User: The target is an ABM domain-containing protein from Alphaproteobacteria, and the binder is a nanobody.

Target sequence: MICRYAFFVGTVREGMDEAMRDYVMETMLPLWRRFDGAEQVRVLFGVEQDPDGDPIPLVLAISYQDEAAMNKALESPARYEAKELLPGFFERFLDGHLLHYVMEINSFEPDRS

Starting design: DVQLVESGGGLVQAGGSLRLSCAASGFTFSDYYTYWGRQAPGKGREWVSGITASGIITAYASSVKGRFTISRDNAKNTLYLQMNNLKPEDTALYYCARGELVGGALSSYWGQGTQVTVSS

How does this design sit on the target?

Reply: All structures and binding changes here are computed predictions, not experimental observations. Residues are numbered sequentially along each chain, without an antibody scheme.

The nanobody mainly covers a helical stretch of the target. In CDR1, Y33 rests on target P87 and G88, and Y35 on E91. Framework W47 meets target E91 and R92. In CDR2, T52 and the backbone of A53 engage target E84, while I57 lies against L85. In CDR3, L101 contacts target L86, F90 and L98, and L106 contacts P87, F90 and E91. Binder G104 forms a backbone-to-backbone hydrogen bond with L98, in a target strand.

User: What does G99->Y do in the first round?

Reply: The variant is predicted to bind much more weakly than the start. Binder G99, in CDR3, only grazes target P87, and with tyrosine there is no reliable bound arrangement. The ring probably needs more room than this spot offers.

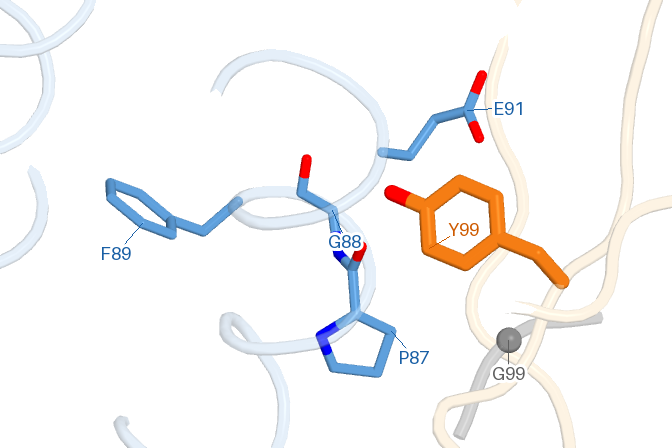
G99->Y near target P87, G88, F89 and E91, with the old side chain gray, the new one orange and target residues blue. In every panel, a dashed line is a polar contact in that particular model; the description keeps to bonds found in a majority of the models.

User: What about Y33->D?

Reply: Predicted affinity is far lower. The binder's tyrosine covers target P87 and G88, whereas the aspartate variant cannot be placed with confidence. A short, charged side chain is likely a poor cover for that uncharged patch.

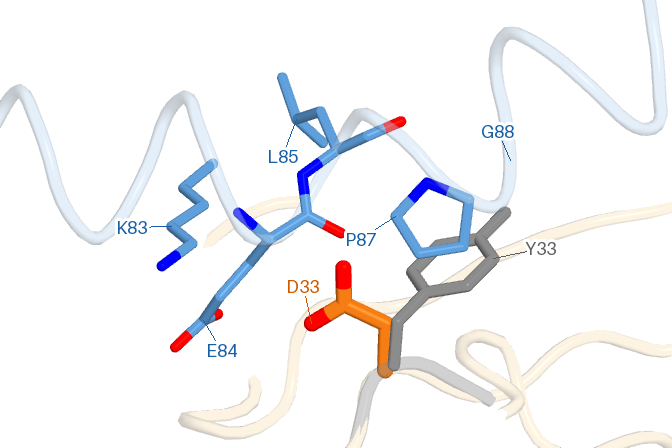
Y33->D overlaid on the earlier pose, near target E84, P87 and G88.

User: And L106->W?

Reply: This design is expected to bind much more weakly. Binder L106 fits against target P87, F90 and E91, and tryptophan leaves the docking uncertain. Both residues are hydrophobic, so size or shape is the likely problem.

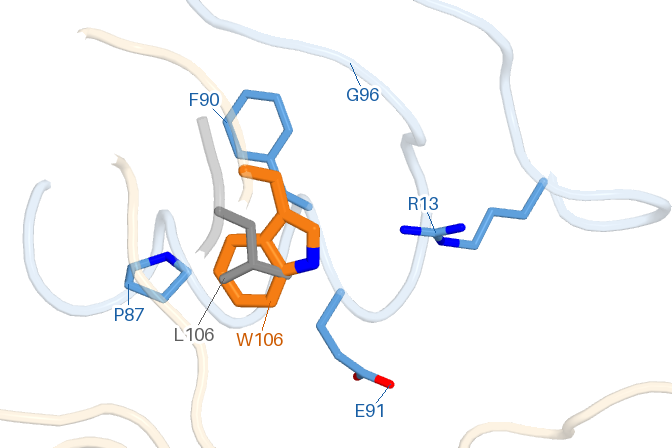
L106->W beside target R13, P87, F90 and E91.

User: How does Y33->R fare?

Reply: Its predicted affinity is far below that of the start. No dependable pose emerges to show arginine's contacts. It is long enough to reach target P87 and G88, but a flexible, charged chain may be a poor substitute for an aromatic face.

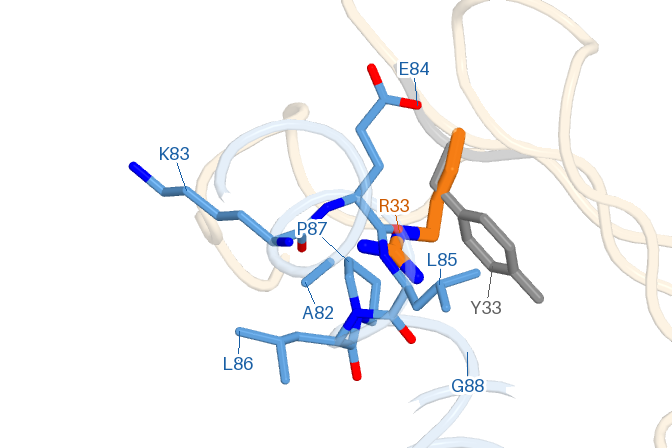
Y33->R laid onto the earlier pose, beside target residues A82 through G88.

User: What happens with Y33->H?

Reply: It is also predicted to bind much more weakly, and its position on the target is unresolved. Histidine keeps a ring, but one perhaps too small and polar to replace tyrosine over target P87 and G88.

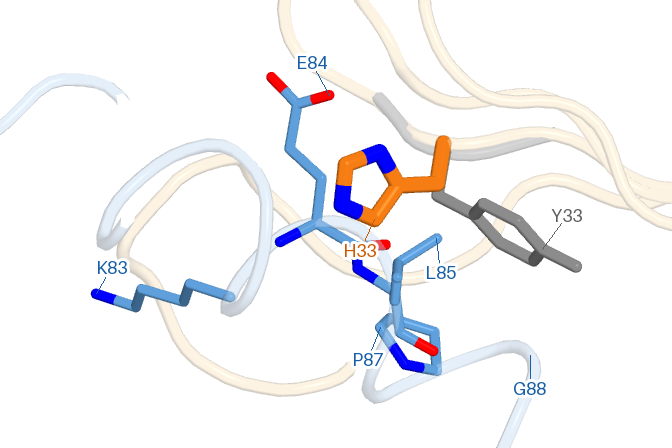
Y33->H superimposed on the earlier pose, near target L85, P87 and G88.

User: What does G99->N give?

Reply: Predicted affinity falls sharply, so the start remains the best design so far. Glycine's light touch on target P87 gives way to an uncertain pose. Even a medium-sized side chain may crowd this position.

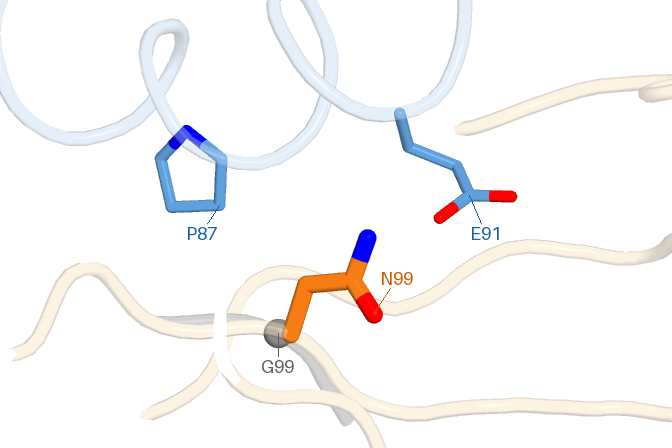
G99->N with target P87 and E91.

User: How about A105->R?

Reply: This variant is predicted to bind more tightly and becomes the best design so far. In CDR3, alanine only brushes target G96 and H97, while arginine lies against H97. Its longer side chain plausibly supplies contact that a methyl group cannot reach. R105 is carried forward.

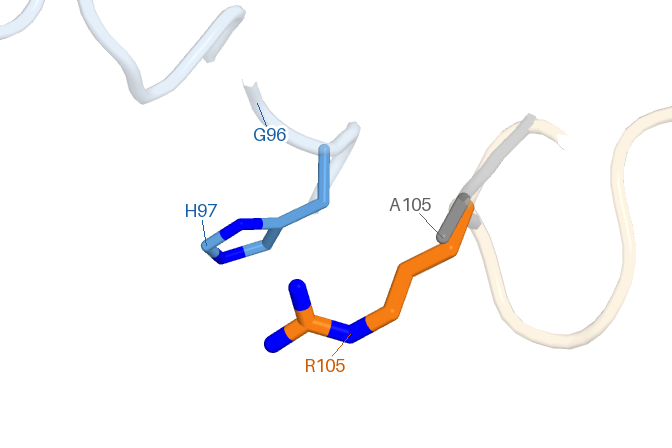
A105->R with target G96 and H97.

User: What is the effect of L101->V?

Reply: Predicted affinity is lower than for the R105 design, so leucine stays. In that design, binder L101 touches target L86, P87, F90 and L98. Valine keeps the helix contacts but misses L98, suggesting that it is too short to span this hydrophobic patch.

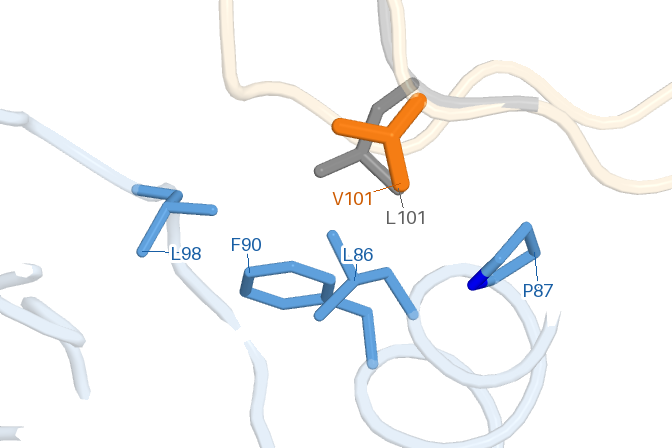
L101->V among target L86, P87, F90 and L98.

User: And G99->E?

Reply: Binding is predicted to be far weaker, with no trustworthy placement. Where glycine skims target P87, glutamate would add both bulk and charge. Given the tyrosine and asparagine results, bulk seems the shared difficulty.

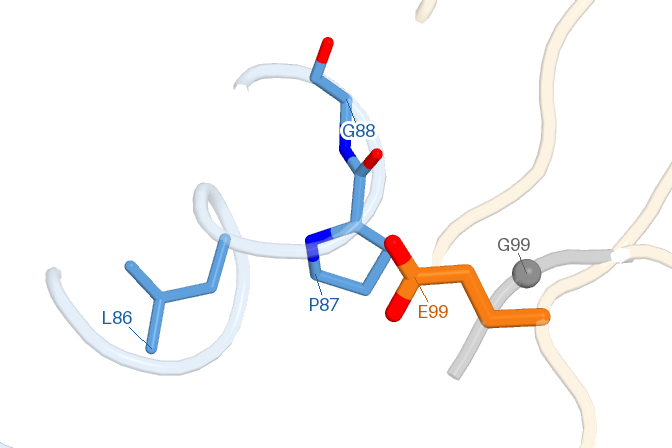
G99->E overlaid on the earlier pose, near target L86, P87 and G88.

User: What comes of I57->H?

Reply: Predicted affinity is higher, and H57 joins R105 in the best design so far. Isoleucine leans on target L85. Histidine keeps that contact, and also rests against and hydrogen-bonds to E81, so it appears to suit a spot where nonpolar and acidic surfaces meet.

Nearby, binder S54 gains backbone and side-chain hydrogen bonding to target E84, and binder I56 meets E81. Binder L101, however, loses its packing with target P87 and L98. The benefit may therefore reflect a wider shift toward CDR2.

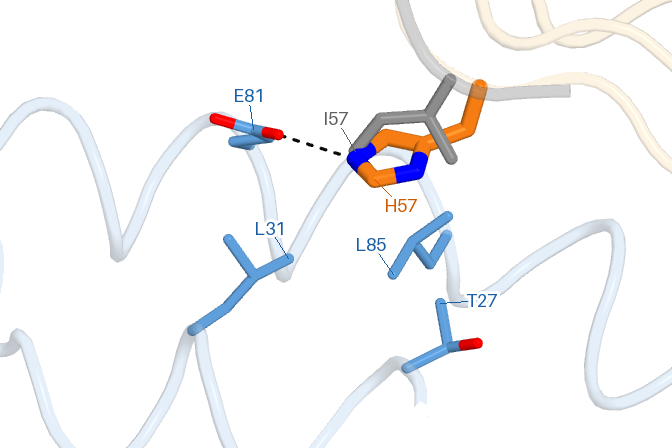
I57->H with target T27, L31, E81 and L85.

User: What does A53->P do?

Reply: Predicted affinity is essentially unchanged, and alanine is kept. Proline makes fuller contact with target E84 than alanine does, but the backbone hydrogen bond from binder S54 to E84 disappears. The gain and loss may cancel.

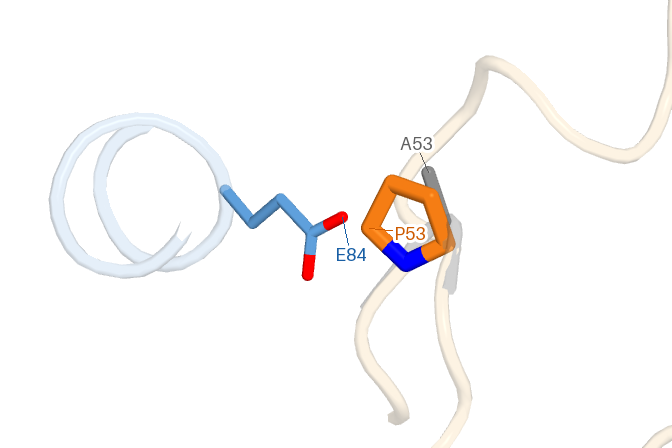
A53->P next to target E84.

User: How does A59->V compare?

Reply: It is predicted to bind more weakly than the best design so far. Alanine, in CDR2, scarcely reaches target R92, while valine sits against both Y23 and R92. These added contacts do not explain the decline.

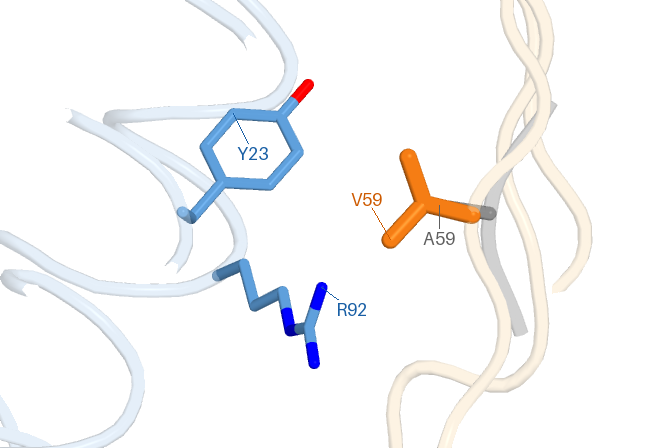
A59->V with target Y23 and R92.

User: What about R105->P?

Reply: Much weaker binding is predicted. Arginine lies on target H97, but the proline variant has no convincing pose. Besides removing that side chain, proline restricts the backbone and may disturb neighbouring binder G104, which pairs with target L98.

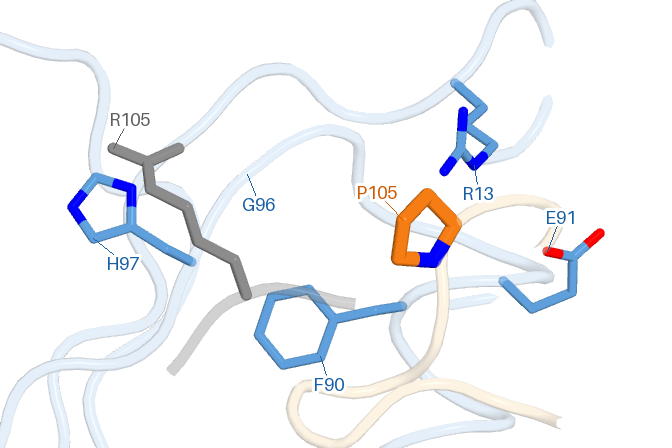
R105->P laid onto the earlier pose, near target F90, E91, G96 and H97.

User: And Y33->L?

Reply: Predicted affinity is lower, so tyrosine stays. Leucine retains contact with target G88 but loses P87. Elsewhere, binder L101 regains target P87 and binder S108 hydrogen-bonds to E91, while binder T52 and I56 lose their respective contacts with L85 and E81. Leucine costs less than aspartate, arginine or histidine did in earlier designs, which suggests that nonpolar character helps here and tyrosine's broad ring helps more.

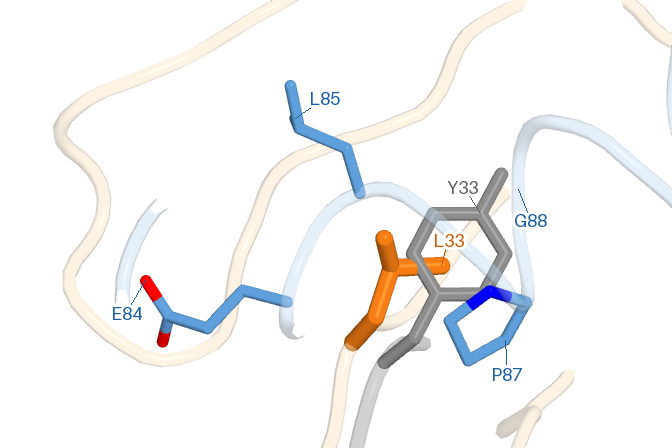
Y33->L with target E84, L85, P87 and G88.

User: What happens with G104->L?

Reply: The design is predicted to bind more weakly. The backbone hydrogen bond to target L98 survives, and leucine adds packing against that residue, so the direct contacts offer no explanation. Binder I56 does lose touch with target E81, and the loop may prefer glycine's backbone freedom.

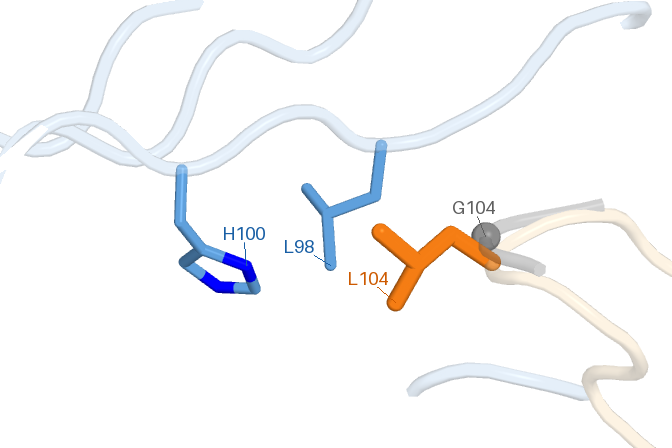
G104->L beside target L98 and H100.

User: How does T52->F turn out?

Reply: Predicted affinity drops steeply. The binder's compact threonine nestles against target E84 and L85, and with phenylalanine the complex cannot be modelled confidently. A large ring probably cannot fit between CDR2 and the helix.

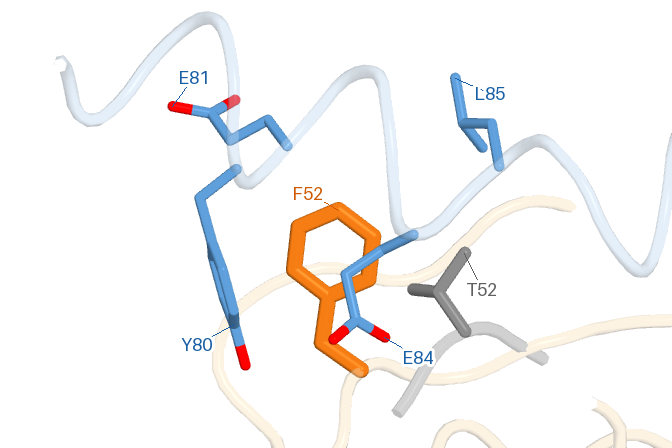
T52->F near target Y80, E81, E84 and L85.

User: What does G99->A do?

Reply: This variant is predicted to bind more tightly, and the change is kept. Like glycine, alanine only grazes target P87, but binder S108 gains a hydrogen bond to target E91. A methyl group may steady CDR3 while fitting where larger groups do not. That is an inference, and the same bond appears with Y33->L without a net benefit.

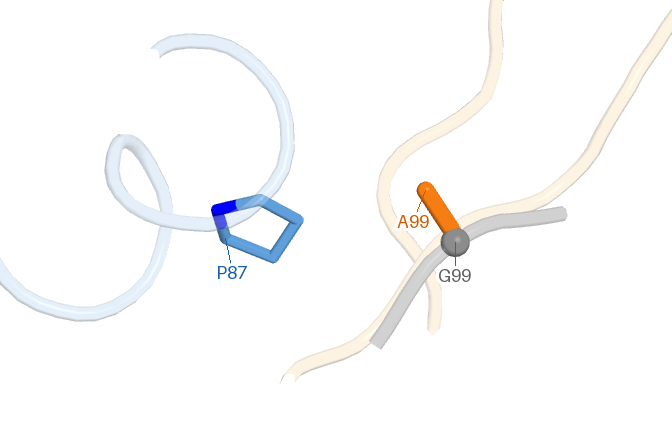
G99->A next to target P87.

User: Which design is best overall?

Reply: The one carrying I57->H/G99->A/A105->R. It is predicted to bind much more tightly than the start, and its interface is modelled with confidence.

Final design: DVQLVESGGGLVQAGGSLRLSCAASGFTFSDYYTYWGRQAPGKGREWVSGITASGIHTAYASSVKGRFTISRDNAKNTLYLQMNNLKPEDTALYYCARAELVGGRLSSYWGQGTQVTVSS

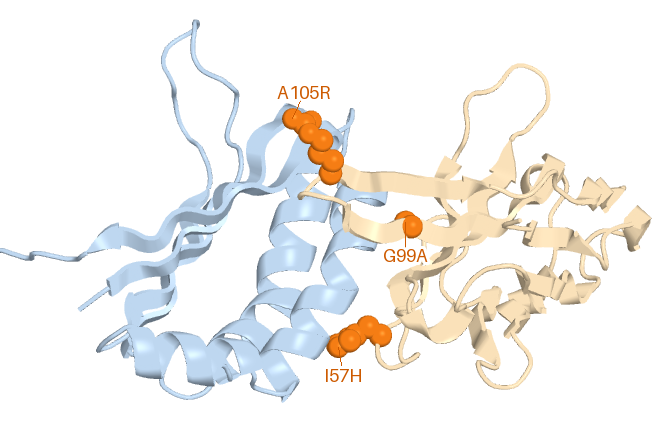
The whole final complex, with the target pale blue, the binder pale orange and side chains that differ from the start as orange spheres.

User: What does this target want from a binder?

Reply: The predictions favor closely fitted, nonpolar cover for the target's helical surface from L86 to F90. Binder Y33 supplies a broad ring over P87 and G88, and the leucines at binder positions 101 and 106 meet P87 and F90.

Around that core, they favor hydrogen-bonding partners for the target's glutamates: binder H57 for E81, S54 for E84, and Y35 and S108 for E91. Of these, only position 57 is tested directly. Along the target strand, they favor binder G104 pairing with the backbone of L98, and a long side chain, R105, against H97.

Small residues are preferred at several binder positions: alanine at 99 and 59, and threonine at 52. The predictions argue against side chains larger than alanine at 99, big rings at 52 or 106, charged residues or histidine at 33, a shorter chain at 101 and proline at 105. Extra contact alone is not enough, since V59 and L104 each touch more of the target yet lower the predicted affinity.